# Designing a nanobody against a bacterial 4,5-dioxygenase

This site on a bacterial 4,5-dioxygenase mixes charged side chains with small polar and hydrophobic ones across helices, strands and loops. A binder has to cover that surface while compensating the polar groups for the water they lose.

Target sequence: MKEIKRPVNSHKAYHAHVYYEQETLEFASKLCKEAGDKFNLRVGRTHEALVGPHQKWSCQITFGSKDFDKLVSWLEQNRKELTVLIHALSGNDLEDHTIYAYWLGDSVELDISMFSEIQ

Starting nanobody: EVQLVESGGGVVQPGGSLRLSCAASGFTFSIYAMSWVRQAPGKGPEWVSSIDNYGDDTLYADSVKGRFTISRDNSKNTLYLQMNSLRPEDTALYYCARDLGMGKDGSDLEYLDHSSQGTLVTVSS

Predicted starting complex, target first:
């Protein structure tokens, strides 16, 4: 039985990663730009290569606790079928990508091997 | 333990150049944005430049645009600041910091959770 972990606003800072493929790239790019403009948030490039622990193409949105409730709710209503990862920036990278990682939509496996060698 | 150790400061004539380096350890460097901050004598801290975790997006204070270039090498866990066309008003203690949130204008110092001790840059004739 799978337990559904809900996003919890208990940290100061977060990343959201919107995942997409070639066919959904244009929609994802528009979604991320819209989020940045609407909430005055930093939005990264629309990547067309794998970066970091992410095993699909992604676009990063950086936000803080002040915007968490607004942004997460808006993403849930507007992402359609796209998966969104939300994770904390707590200072513990492994926990941020496991315990403090929250999924809107179907989860995507993360390559967390890069975090196991750092305290 | 998060550690940030900077180097490359010194005394230089106006119009000269310096390259600052900031070596990072104790955390996964490639997932954090990084910033340079300076503090001139008798003044408060001034944000200088920021770079996102991928090295794709950079921001600069108006006072340094066109003269300073921020960069990073995630394979070496190192942040850089290339400072060209230096002026006496660039004289300050320069330090690097881990940035939890790279704001749209790059001026939100409250998101800097760890900083280095600083290296002095003096620009005088």
């Amino acid at each position: 039985m799978k337990e559904i972990k809900r996003p919890v606003n208990s940290h100061k800072a977060y990343h959201a990663h919107v995942y997409y493929e070639q066919e959904t790239l244009e929609f994802a790019s528009k979604l991320c730009k819209e989020a940045g403009d609407k909430f005055n948030l930093r939005v990264g490039r629309t990547h067309e290569a794998l970066v970091g622990p992410h095993q699909k193409w992604s676009c990063q949105i950086t936000f803080g606790s002040k915007d968490f409730d607004k942004l997460v709710s808006w993403l849930e209503q507007n992402r359609k079928e796209l998966t969104v990862l939300i994770h904390a920036l707590s200072g513990n990278d492994l926990e941020d990508h496991t315990i403090y990682a929250y999924w809107l939509g179907d989860s995507v496996e993360l390559d967390i091997s890069m975090f196991s060698e750092i305290q | 333990e998060v550690q940030l150790v900077e180097s490359g400061g010194g005394v230089v004539q106006p119009g000269g150049s310096l390259r600052l380096s900031c070596a990072a350890s104790g955390f996964t460097f490639s997932i954090y944005a990084m910033s340079w901050v300076r503090q001139a004598p008798g003044k408060g801290p001034e944000w200088v430049s920021s770079i996102d975790n991928y090295g794709d997006d950079t921001l600069y204070a108006d006072s340094v645009k066109g003269r300073f270039t921020i960069s990073r090498d995630n394979s070496k866990n190192t942040l850089y600041l290339q400072m060209n066309s230096l002026r006496p008003e660039d004289t300050a203690l320069y330090y690097c910091a881990r940035d939890l949130g790279m704001g749209k204008d790059g001026s939100d110092l409250e998101y800097l959770d760890h900083s280095s001790q600083g290296t002095l840059v003096t620009v005088s004739s």

Each chain is numbered sequentially, without an antibody numbering scheme. All structures and verdicts here come from computed assessments of the interface, not from binding measurements.

In the starting model, the binder's first recognition loop, CDR1, gathers around target D93. CDR2 meets target R42, R45, H47, V51 and Q60, while CDR3 reaches target K12, A13, N40 and R42.

## The end of CDR3

Binder L112 has no lasting contact with the target. What does L112F do?

Prediction: Predicted binding is stronger, and L112F is carried forward. F112 makes no lasting contact either, but binder K104 now rests against target L41. The larger ring may act indirectly by adjusting how CDR3 sits.

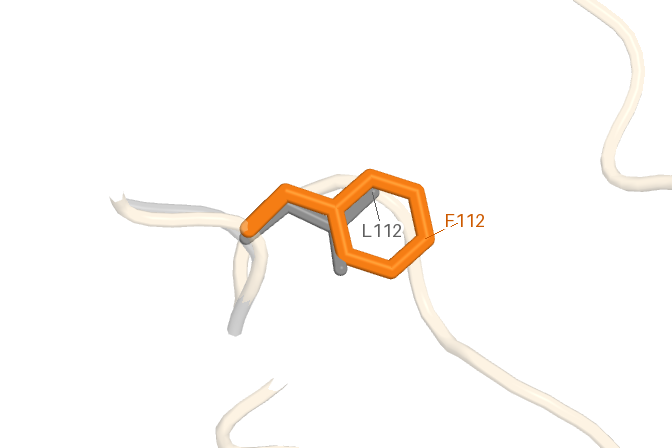
L112F is shown with the old side chain gray and the new one orange; target residues, blue in the close-ups, are too distant to appear here. Here and below, any dashes link polar atoms that lie close in one sampled model; the text goes by what most predictions agree on, which may be fewer bonds.

## CDR1 and target D93

In the best design so far, binder I31 lies against target D93. How does I31F fare?

Prediction: This candidate's predicted binding is much weaker. F31 touches target P53, D93, H97 and F115, and binder Y32 reaches target L89. However, binder T28 loses its packing against target F115, and Y32 its packing against D93. The ring probably wins its contacts by disturbing its neighbours.

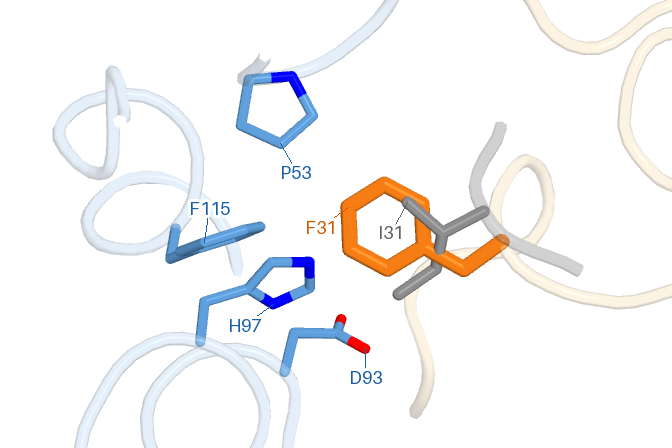
I31F is shown with target P53, D93, H97 and F115.

Binder F27 only grazes target D93 and I118. What follows from F27R?

Prediction: Predicted binding becomes much weaker, and the nanobody can no longer be placed reliably on the target. Phenylalanine here commonly supports the fold of CDR1, a job that a charged side chain would probably do poorly.

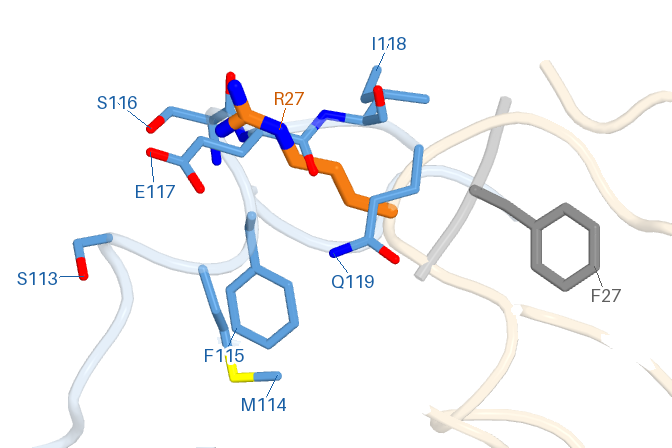
F27R is overlaid on the earlier design's pose, beside target residues S113 through Q119.

What if the same lightly touching F27 is replaced by another hydrophobic residue, as in F27L?

Prediction: Again, predicted binding is much weaker. L27 still brushes target D93 and I118, but binder L100 loses target A13, and binder E110 and Y111 both lose target K12. Together, the F27 mutations suggest that the ring has a structural role that hydrophobicity alone cannot fill.

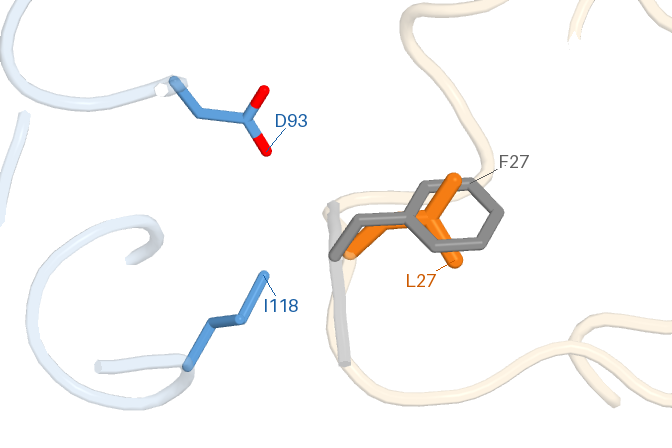
F27L is shown with target D93 and I118.

## CDR3 and target K12

Binder Y111 leans on target K12. What is the effect of Y111P?

Prediction: The mutation weakens predicted binding. P111 keeps no regular contact with the target, and binder Y32 stops packing against target D93. Proline removes a broad surface suited to lysine's long side chain and may also distort the loop.

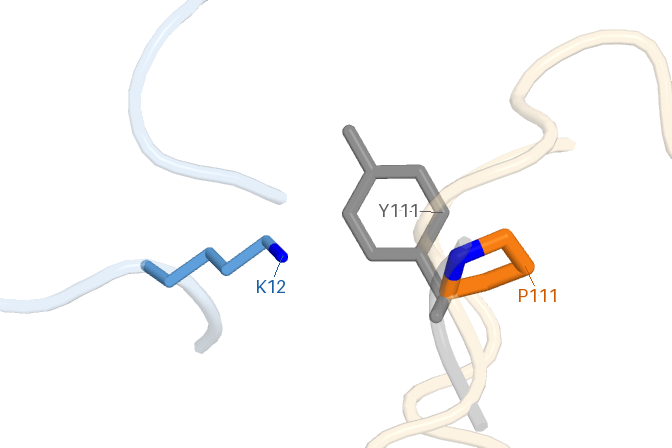
Y111P is shown with target K12.

Binder E110 is linked to target K12 by a backbone hydrogen bond. How does E110L compare?

Prediction: Weaker binding is predicted. The hydrogen bond disappears, and leucine finds no lasting contact in its place. Glutamate's negative charge may help hold this stretch near the lysine, so even a backbone bond can depend on a side chain.

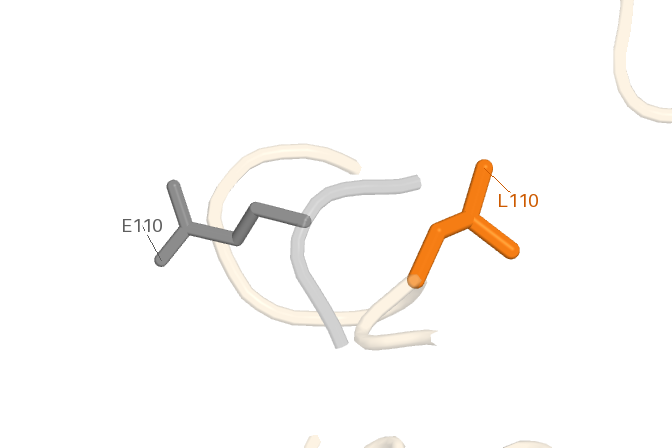
E110L is shown with the old binder overlaid on the new pose and no target residue near enough to draw.

Binder D99, at the start of CDR3, makes no persistent target contact. What happens with D99A?

Prediction: Predicted binding is weaker. A99 also stays off the target, and although binder M102 gains contact with target R42, binder E110 loses its bond to target K12. The aspartate may help organize the loop from within.

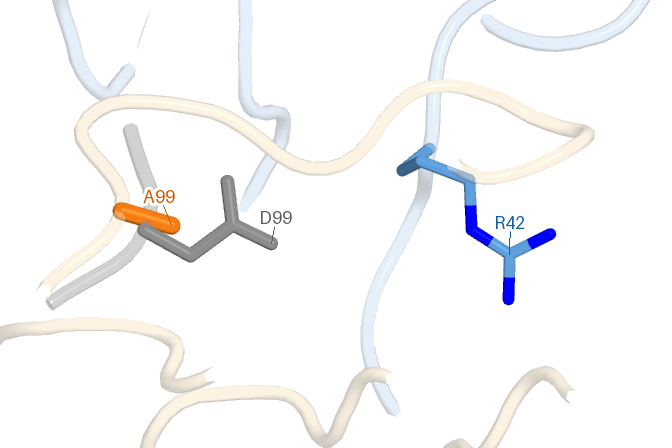
D99A is shown with target R42.

## Where CDR1 meets CDR3

Binder Y32 both presses against target D93 and hydrogen-bonds to it. What does Y32R do?

Prediction: Predicted binding is much weaker, with no dependable arrangement of the complex. Arginine could in principle pair with aspartate, but it apparently cannot replace the tyrosine's rigid ring and positioned hydroxyl.

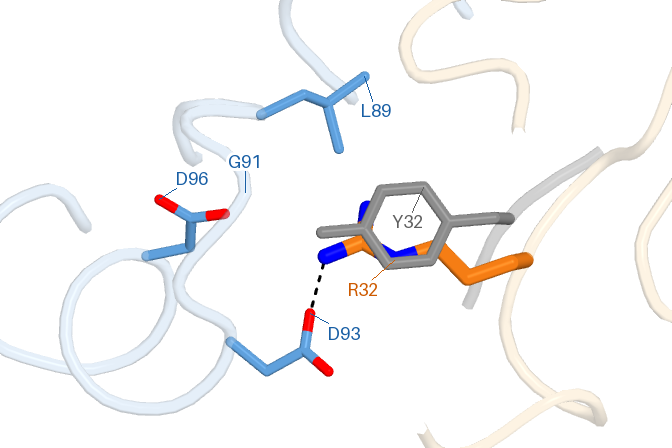
Y32R is shown with target L89, G91, D93 and D96.

Binder L100 nestles against target A13 and L89. How does L100D fare?

Prediction: Much weaker binding is predicted, and the candidate's position on the target becomes uncertain. A likely cause is the cost of stripping water from a carboxylate beside nonpolar side chains that cannot compensate its charge.

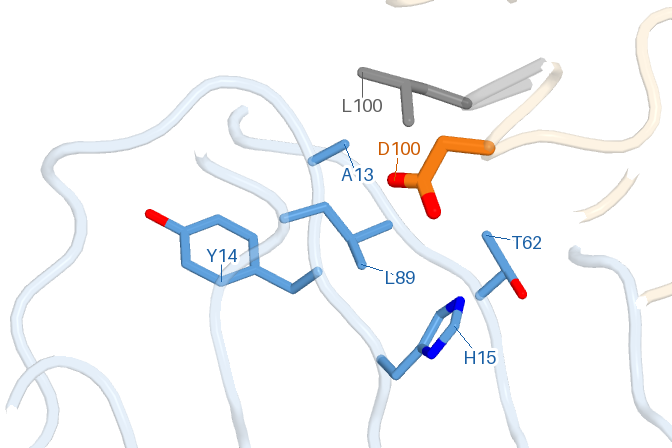
L100D is overlaid on the earlier design's pose, with target A13, Y14, H15, T62 and L89.

## The faces of CDR2 and CDR1

Binder Y54 lies against target H47, V51 and Q60. What comes of Y54H?

Prediction: Predicted binding weakens. H54 touches only target H47. The smaller ring may give up packing without supplying a new polar bond in return.

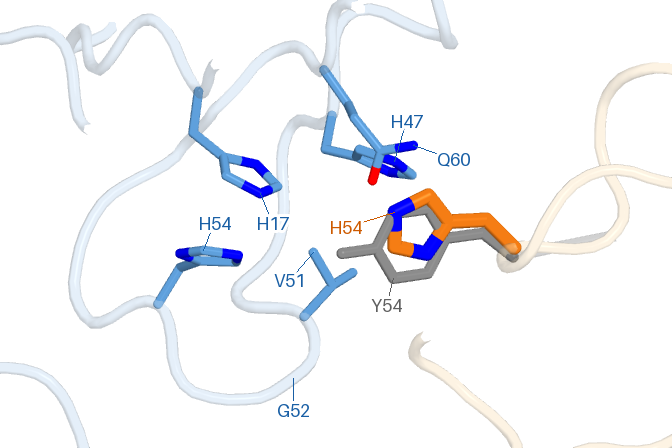
Y54H is shown with target H17, H47, V51, G52, H54 and Q60.

Back in CDR1, binder I31 rests on target D93. What does I31H do?

Prediction: This candidate has much weaker predicted binding. H31 touches target P53 and F115 but leaves D93. As phenylalanine also fared badly, the space seems to suit a compact, branched side chain better than a flat ring.

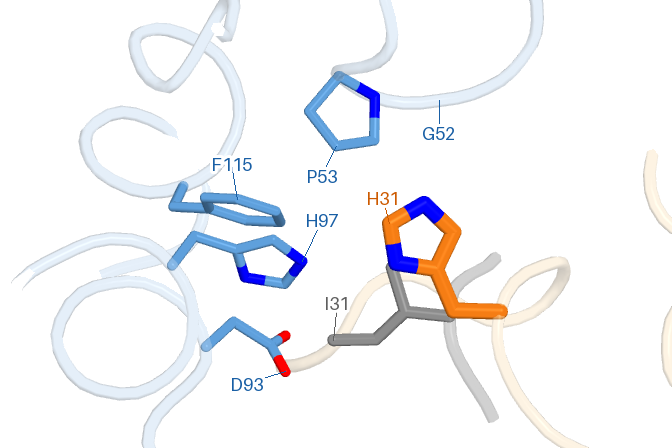
I31H is shown with target G52, P53, D93, H97 and F115.

Y54W enlarges the binder ring that contacts target H47, V51 and Q60. What is the result?

Prediction: Predicted binding is essentially unchanged, so tyrosine stays. W54 keeps target H47 and Q60 and exchanges V51 for G44, which appears to be an even trade.

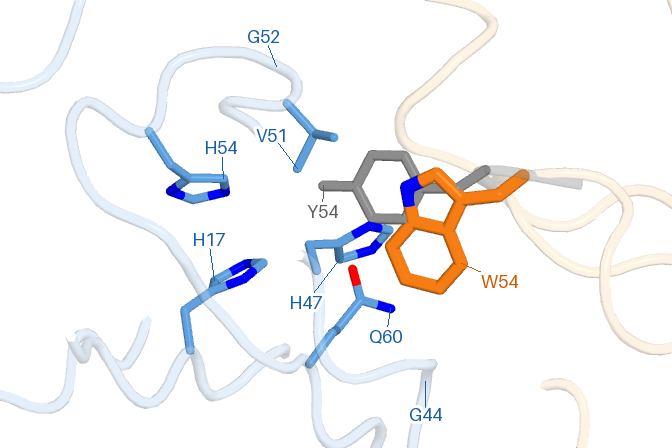
Y54W is shown with target residues including G44, H47, V51 and Q60.

## Around target Q60 and T62

Binder G101 makes only glancing contact with target R42 and T62. How does G101L compare with the best design so far?

Prediction: Predicted binding is much stronger, and G101L is carried forward alongside L112F. L101 lies across target T62, F63 and G64. Binder D57 and M102 gain packing against target R42, although binder L100 loses target A13. Leucine probably fills space over the strand that glycine left empty, and it may also steady the loop.

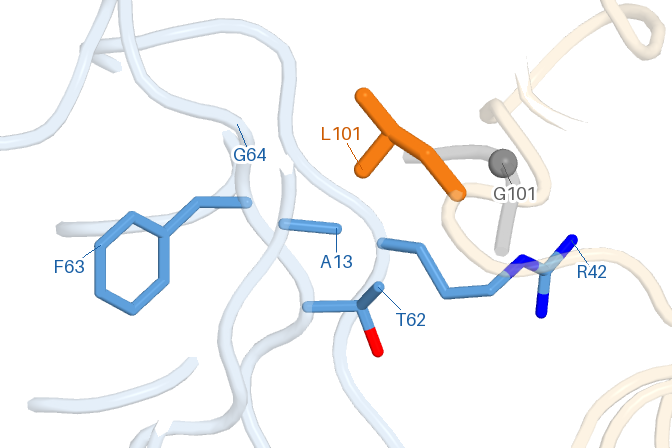
G101L is shown with target A13, R42, T62, F63 and G64.

In the L112F/G101L design, binder Y54 rests only on target H47. What does Y54D do?

Prediction: Predicted binding stays about level, and the mutation is not kept. D54 hydrogen-bonds to target H47, which may make up for the lost ring contact. The background differs from that of Y54H, so this does not directly rank aspartate against histidine.

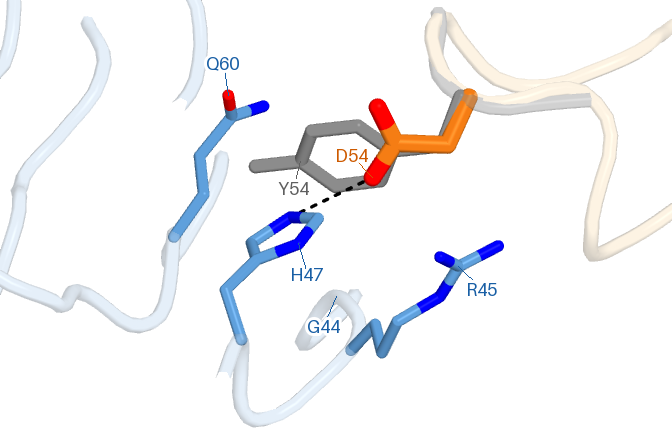
Y54D is shown with target G44, R45, H47 and Q60.

Binder N53 hydrogen-bonds to target Q60. What happens when N53Q lengthens its side chain?

Prediction: Predicted binding is much weaker. Q53 still bonds to target Q60, but binder D57 loses its packing against target R42, and the backbone hydrogen bond to R42 moves from binder G103 to M102. The longer amide may keep its partner at the expense of the fit around this arginine.

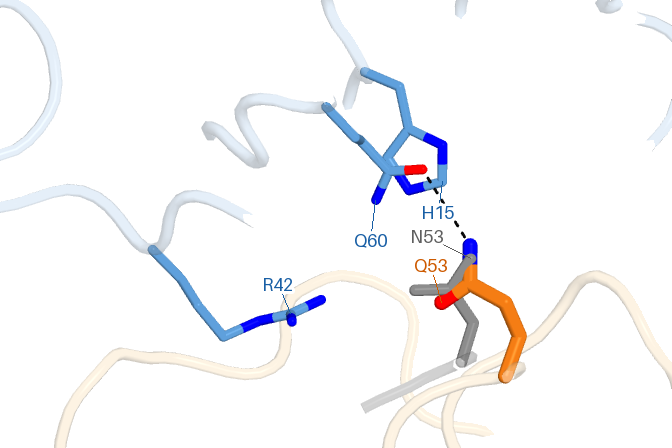
N53Q is shown with target H15, R42 and Q60.

## The whole interface

The best design overall is L112F/G101L, with a confidently modelled interface and much stronger predicted binding than the starting nanobody.

Final sequence: EVQLVESGGGVVQPGGSLRLSCAASGFTFSIYAMSWVRQAPGKGPEWVSSIDNYGDDTLYADSVKGRFTISRDNSKNTLYLQMNSLRPEDTALYYCARDLLMGKDGSDLEYFDHSSQGTLVTVSS

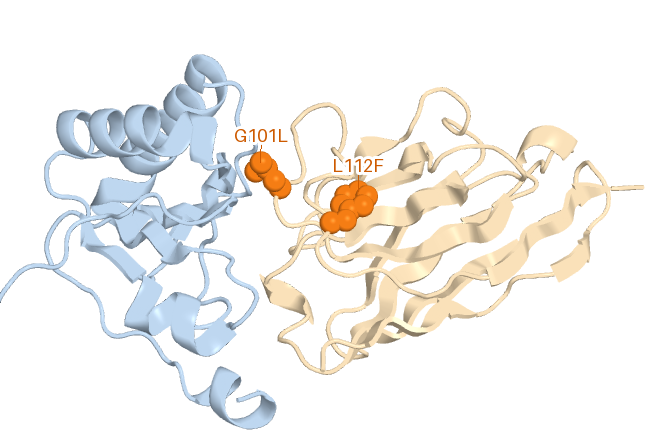
The final complex is shown with the target pale blue, the binder pale orange and the side chains changed by L112F/G101L as orange spheres.

The predictions favor a binder that covers the target's T62–G64 strand with a hydrophobic side chain, leucine at position 101, and keeps a nonpolar leucine at 100. Around target D93, they favor the hydrogen-bonding ring of binder Y32 and the compact I31. Binder T28 also bonds to D93, though it was never varied.

In CDR2, the short amide of N53 suits target Q60. Binder D56 and D57, also untested, form modelled salt bridges with target R45 and R42, respectively. Binder position 54 is more tolerant, accepting a large aromatic ring or, in the final background, a hydrogen-bonding aspartate. Near target K12, the predictions favor the binder's acidic E110 and aromatic Y111. They also favor binder F27, D99 and F112, which probably support the loops while making little or no target contact.

The binder changes to avoid, by these predictions, are rings at 31, arginine at 27 or 32, leucine at 27 or 110, a longer amide at 53, histidine at 54, alanine at 99, a negative charge at 100 and proline at 111.